Side-chain chemistry at an antibody interface with a Streptomyces HIT family protein

The site on this Streptomyces HIT family protein posed a problem of mixed chemistry. Its strands and loops placed hydrophobic side chains among histidines, charged groups and exposed backbone, so a binder had to cover greasy surface while satisfying the polar atoms beside it. All structures and all changes in binding described here came from computation, not from experiment.

The target sequence was: MVRSWPDSLAIAPLTAVTAGHTLVIPRIHVADVGVDPAVSAATMRRAAELASEIGSCNIITSRGELATQSVFHLHLHVLPRRPQDGLALPWSSGSGEWMLREKVAGASDIAMPAAFQVLPMG

The starting antibody Fv was: VH: QVQLQQSGAELVKPGASVKLSCTPSGFIIRRDVMQWVKQRPEQGLEWIGRIEAYVGYTKYDPKFQGKATITADTSSNTAYLQLSSLTSEDTAVYYCASDGLDPEVIGSLYYWGQGTTVTVSS VL: DIEMTQSPSSLGVSVGEKVTMSCKSSQNVVSPDFQQNALAWYQQKPGQSPKLLIYWASNRASGVPDRFTGTGSGTDFTLTISSVKAEDLAVYYCQQSRSGSLTFGAGTKLELK

Binder residues are marked HC (heavy chain) or LC (light chain), and unmarked residues belong to the target. Numbering is sequential along each chain. Each trial was built on and compared with the current lead, initially the starting design.

Trial 1 combined HC R31S and HC K59N. HC R31 had rested on V30 and V35, with a backbone hydrogen bond to A31 and a salt bridge to D36, while HC K59 had paired with E65. The variant scored far below the starting design and was discarded. No reliable bound arrangement emerged. Losing two salt bridges and some packing was a plausible cause, although the mutations could not be judged separately.

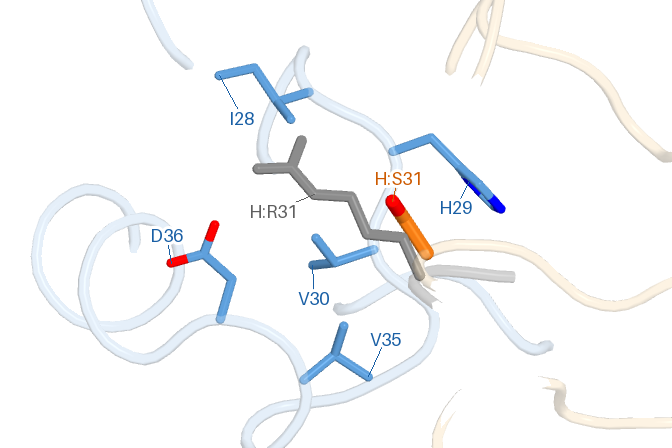
HC R31S near target V30, V35 and D36, with the old side chain gray, the new one orange and target residues blue. Dashes in these pictures mark polar contacts in a single prediction; some don't hold up in repeat predictions, and the text doesn't count them.

Trial 2 introduced HC Y54S and HC G107N. The tyrosine had lain against G34, V35 and R63 and hydrogen-bonded to the G34 backbone, whereas the glycine had only grazed V71. Predicted affinity increased, and this design became the current lead. HC S54 made only faint contact with V35 and R63, but HC N107 packed against V71. The gain may have come from filling space beside V71, from removing an awkward ring, or from both.

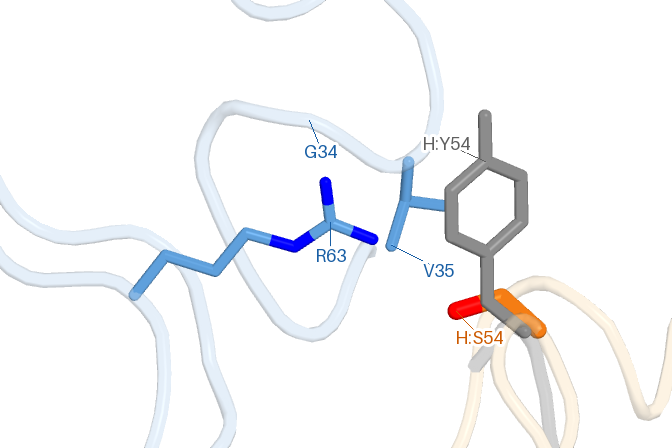
HC Y54S beside target G34, V35 and R63.

Trial 3 made HC D32S, HC V55T and LC Q35G. HC D32 had packed on and hydrogen-bonded to H29, HC V55 had brushed R63, and LC Q35 had covered P13 while bonding to L14 through the backbone. The result ranked higher, so all three were carried forward. HC S32 kept the bond to H29, HC T55 stayed marginal, and HC S54 gained a hydrogen bond to R63. LC G35 formed backbone bonds to both L14 and T15, perhaps because glycine let the loop approach more closely, though its own contribution was not isolated.

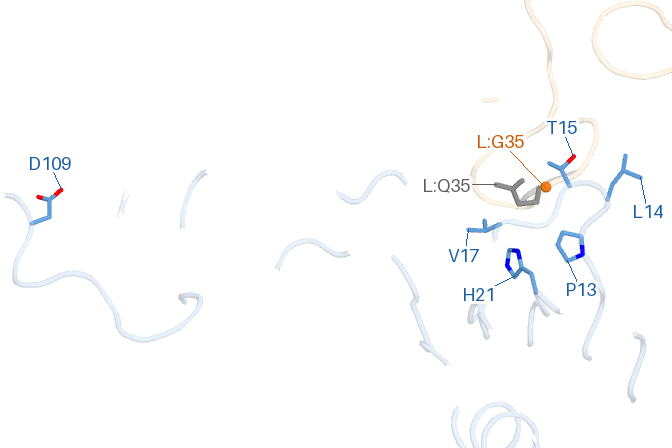
LC Q35G alongside target P13, L14 and T15.

Trial 4 brought together HC S32K, HC V33I, HC G100E and LC S97R. HC S32 had bonded to H29, HC V33 had packed on F72, HC G100 had skimmed H29, and LC S97 had lacked a steady partner. By the score this variant was inferior, and it was dropped. HC K32 and HC E100 both bonded to H29, HC I33 still met F72, and LC R97 grazed S70. However, HC E52 lost its packing on F72, HC S54 its bond to R63, and LC D33 its bond to H75, despite gaining other contacts. The larger side chains may have disturbed their neighbors.

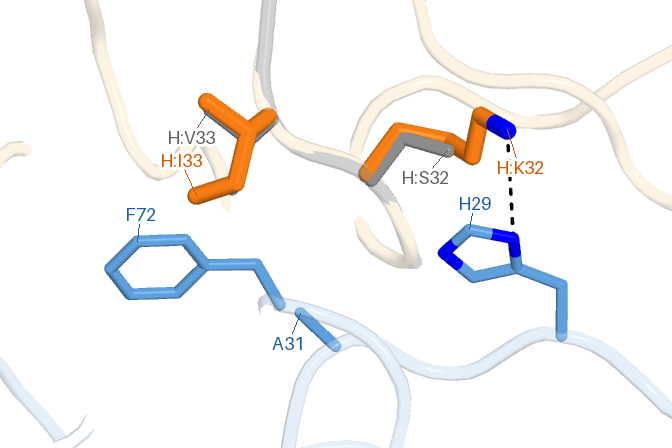
HC S32K and HC V33I with target H29, A31 and F72.

Trial 5 tested LC D33E. The aspartate had packed on Q69 and V71 and hydrogen-bonded to H75 and the backbone of S70 and V71, while its own backbone bonded to H77. Predicted affinity was essentially unchanged, and the current lead stood. Glutamate preserved most of this network, losing the bond to H77 but adding one to S70. The site apparently accepted a carboxylate of either length.

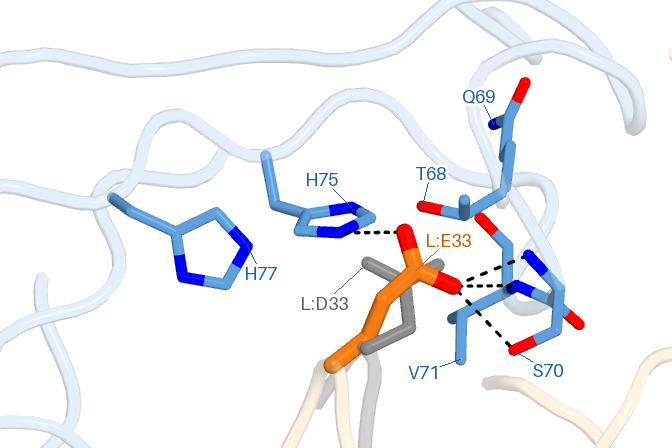
LC D33E among target Q69, S70, V71, H75 and H77.

In trial 6, LC D33Y placed an aromatic ring at that same position, where aspartate had linked the S70–V71 backbone with the histidines. Predicted affinity decreased sharply, and the mutation was rejected. The complex could no longer be modelled with confidence. Tyrosine was probably too bulky, and its single hydroxyl a poor substitute for two carboxylate oxygens accepting several hydrogen bonds.

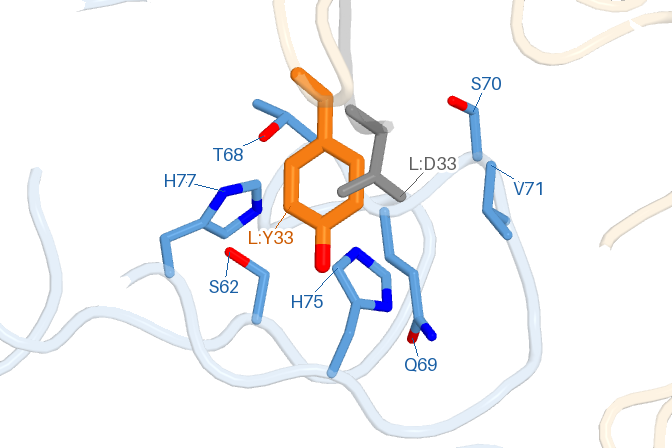
LC D33Y among target Q69, S70, V71, H75 and H77.

Trial 7 applied LC G100E to a glycine that had made only glancing contact with S70. This design ranked far lower and was set aside. The glutamate found no lasting partner, and the backbone of LC R98 lost its hydrogen bond to S70. Glycine may have been needed for the shape of this light-chain loop.

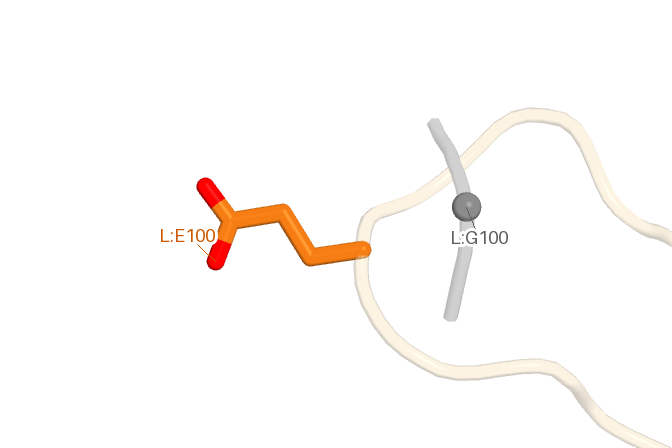
LC G100E, with the previous binder superposed on the new model and no target residue near enough to be drawn.

Trial 8 made the adjacent mutation LC S99T, at another residue on the fringe of S70. It scored level with the current lead and was not adopted. Threonine touched S70 just as lightly, suggesting that the extra methyl group had little to act on. A new hydrogen bond between HC Y57 and E65 brought no evident benefit.

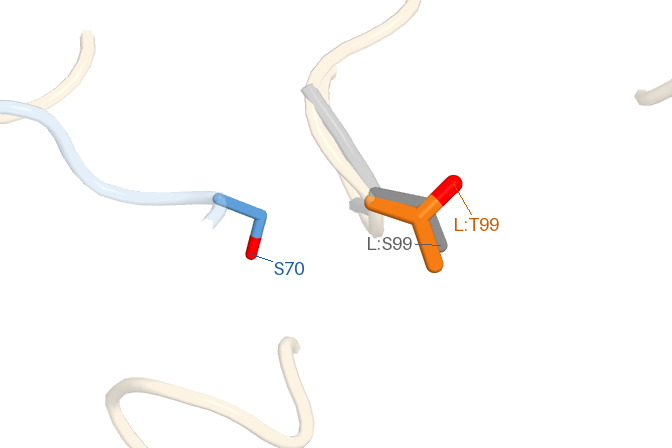
LC S99T next to target S70.

Trial 9, HC V33G, removed a side chain that had packed on F72. The design scored below the current lead, which was retained. Glycine made no steady contact, and the salt bridge from HC R50 to E65 and the bond from HC S54 to R63 disappeared, although contacts with H29 and E65 formed elsewhere. Valine probably both covered the aromatic ring and supported the surrounding side chains.

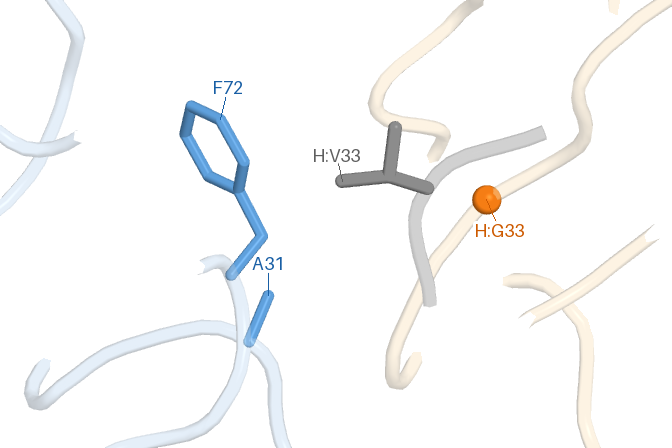
HC V33G near target A31 and F72.

Trial 10 examined HC D99L. This aspartate had bonded to H29 in the starting design, but in the current lead it merely brushed H29 and F72. The variant was superior by the score and took over the lead. Leucine packed against both rings, while HC I106 lost contact with I25 and HC N107 with V71. A hydrophobic side chain likely suited this space better than a poorly paired charge, which is costly to remove from water.

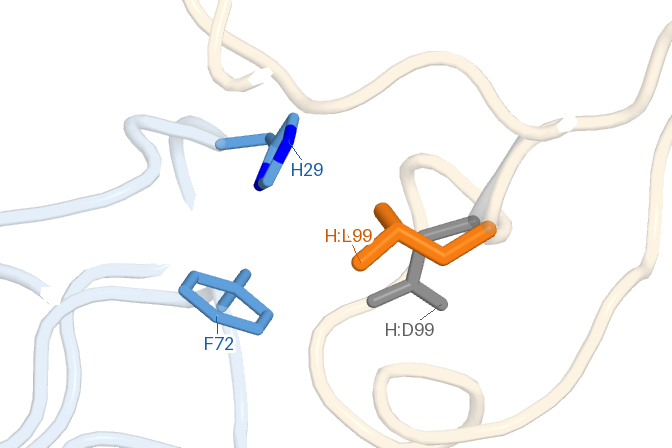
HC D99L with target H29 and F72.

Trial 11 paired HC R30I with LC D33H. The arginine had hydrogen-bonded to the V35 backbone, and the aspartate had held its network with S70, V71, H75 and H77. A large decrease in predicted affinity followed, and neither mutation was kept. HC I30 scarcely reached V35, while LC H33 bonded to T68 and H77 instead of S70, V71 and H75. This fitted a preference for a carboxylate at LC position 33, but the lost arginine could also have contributed.

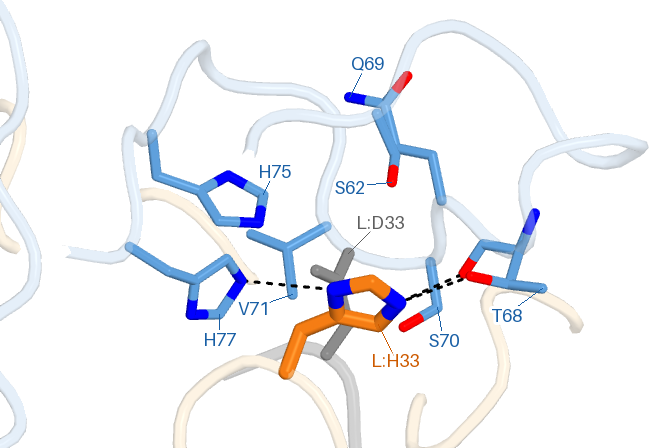
LC D33H among target T68, S70, V71, H75 and H77.

Trial 12 comprised HC S54Y, HC I106P and LC R98K. HC S54 had bonded to R63, HC I106 had packed on V71 and H73, and the LC R98 backbone had bonded to S70. The combination ranked much lower and was abandoned. HC Y54 packed on R63 without the hydrogen bond, HC P106 retained only H73, and LC K98 kept the backbone bond. Either lost contact might have mattered, and proline may also have distorted its loop.

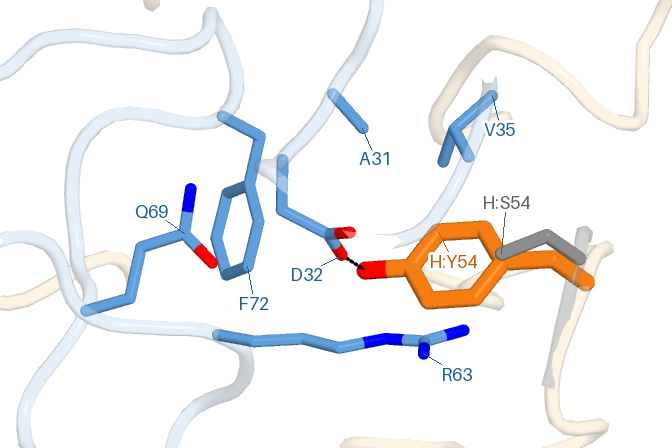
HC S54Y near target V35 and R63.

Trial 13 joined HC Y57D, LC F34L and LC R98K. HC Y57 had packed on and bonded to E65, LC F34 had spanned I11, L23, I25, V71 and H75, and LC R98 had offered its backbone to S70. The design scored far below the current lead and went no further. HC D57 had no steady contact, LC L34 no longer reached I11 or I25, and LC K98 again kept its bond. Repulsion from E65 and poorer filling of the hydrophobic patch were both plausible causes. LC R98K, shared with trial 12, could not be excluded.

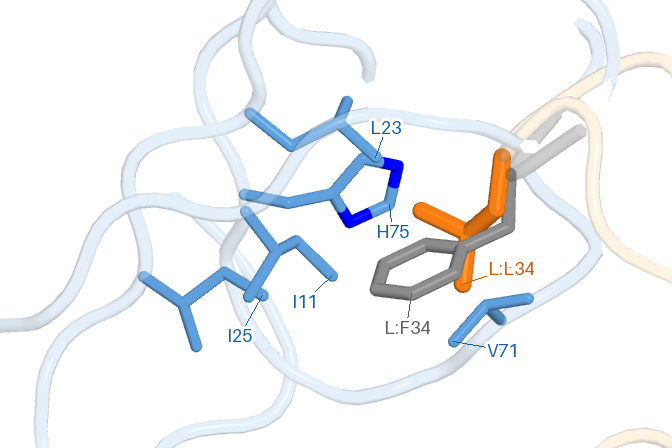
LC F34L against target I11, L23, I25, V71 and H75.

Trial 14 introduced HC I29L, HC R31Y, HC G100S and LC S31N. HC R31 had contacted V30, A31 and V35 and formed a salt bridge with D36, LC S31 had grazed S70 and V71, and the other two had lacked steady contacts. Predicted affinity increased, making this the current lead. HC Y31 preserved the packing and backbone bond and now hydrogen-bonded to D36, so a positive charge there appeared dispensable. LC N31 bonded to S70, HC S100 brushed H29, and HC L29 still had no partner. HC E52 gained a bond to the E65 backbone, while the bonds from LC D33 to H77 and LC R98 to S70 were lost. No single mutation could be credited.

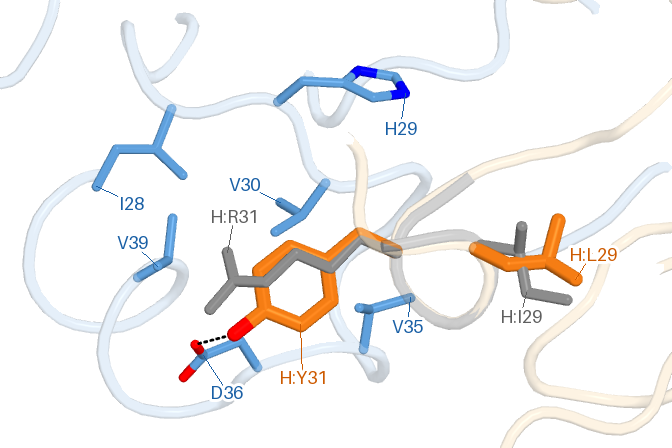
HC R31Y and HC I29L near target V30, V35 and D36.

Trial 15 made HC Y31F and HC S100I. The tyrosine had bonded to D36 as well as covering V30 and V35, and the serine had lightly touched H29. By the score the variant was greatly inferior, and it was discarded. HC F31 retained the packing and backbone bond but had no hydroxyl for D36. HC I100 packed on H29, while HC S32 lost its packing on H29 and HC L99 on F72. The missing bond, crowding by isoleucine, or both may have been responsible.

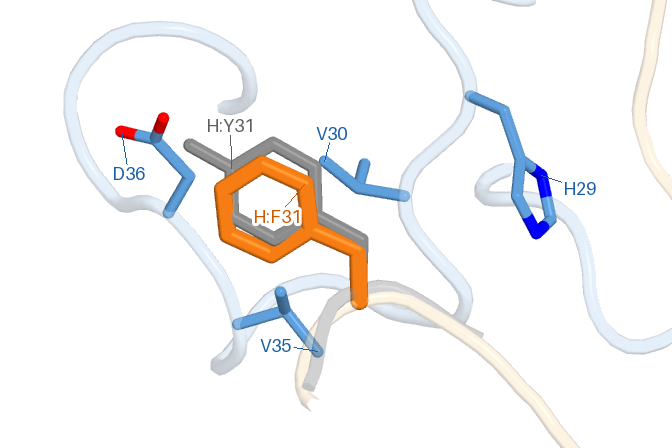
HC Y31F near target V30, V35 and D36.

The best design overall came from trial 14 and scored far above the start, with a confidently modelled interface. It carried I29L, R31Y, D32S, Y54S, V55T, D99L, G100S and G107N in the HC, and S31N and Q35G in the LC.

Its sequence was: VH: QVQLQQSGAELVKPGASVKLSCTPSGFILRYSVMQWVKQRPEQGLEWIGRIEASTGYTKYDPKFQGKATITADTSSNTAYLQLSSLTSEDTAVYYCASLSLDPEVINSLYYWGQGTTVTVSS VL: DIEMTQSPSSLGVSVGEKVTMSCKSSQNVVNPDFGQNALAWYQQKPGQSPKLLIYWASNRASGVPDRFTGTGSGTDFTLTISSVKAEDLAVYYCQQSRSGSLTFGAGTKLELK

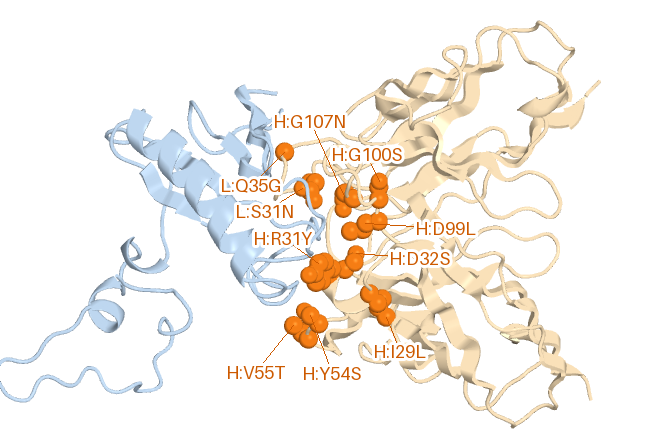
The final complex, with the target pale blue, the binder pale orange and side chains that differ from the start as orange spheres.

The clearest evidence came from single mutations. These predictions favored a carboxylate at LC position 33 facing the S70–V71 backbone and H75, hydrophobic side chains at HC positions 33 and 99 against F72, and glycine over glutamate at LC position 100. They argued against a bulky ring at LC position 33 and against leaving F72 without its valine partner.

More tentatively, the combined mutations favored a residue at HC position 31 that both covered V30 and V35 and donated a hydrogen bond to D36. They also supported phenylalanine at LC position 34 on the hydrophobic strands, glycine at LC position 35 beside L14 and T15, serine at HC position 54 beside R63, and retaining HC Y57 and HC K59 around E65. The predictions disfavored designs with an acid at HC position 57, or with large side chains at HC positions 32 and 100 crowding H29.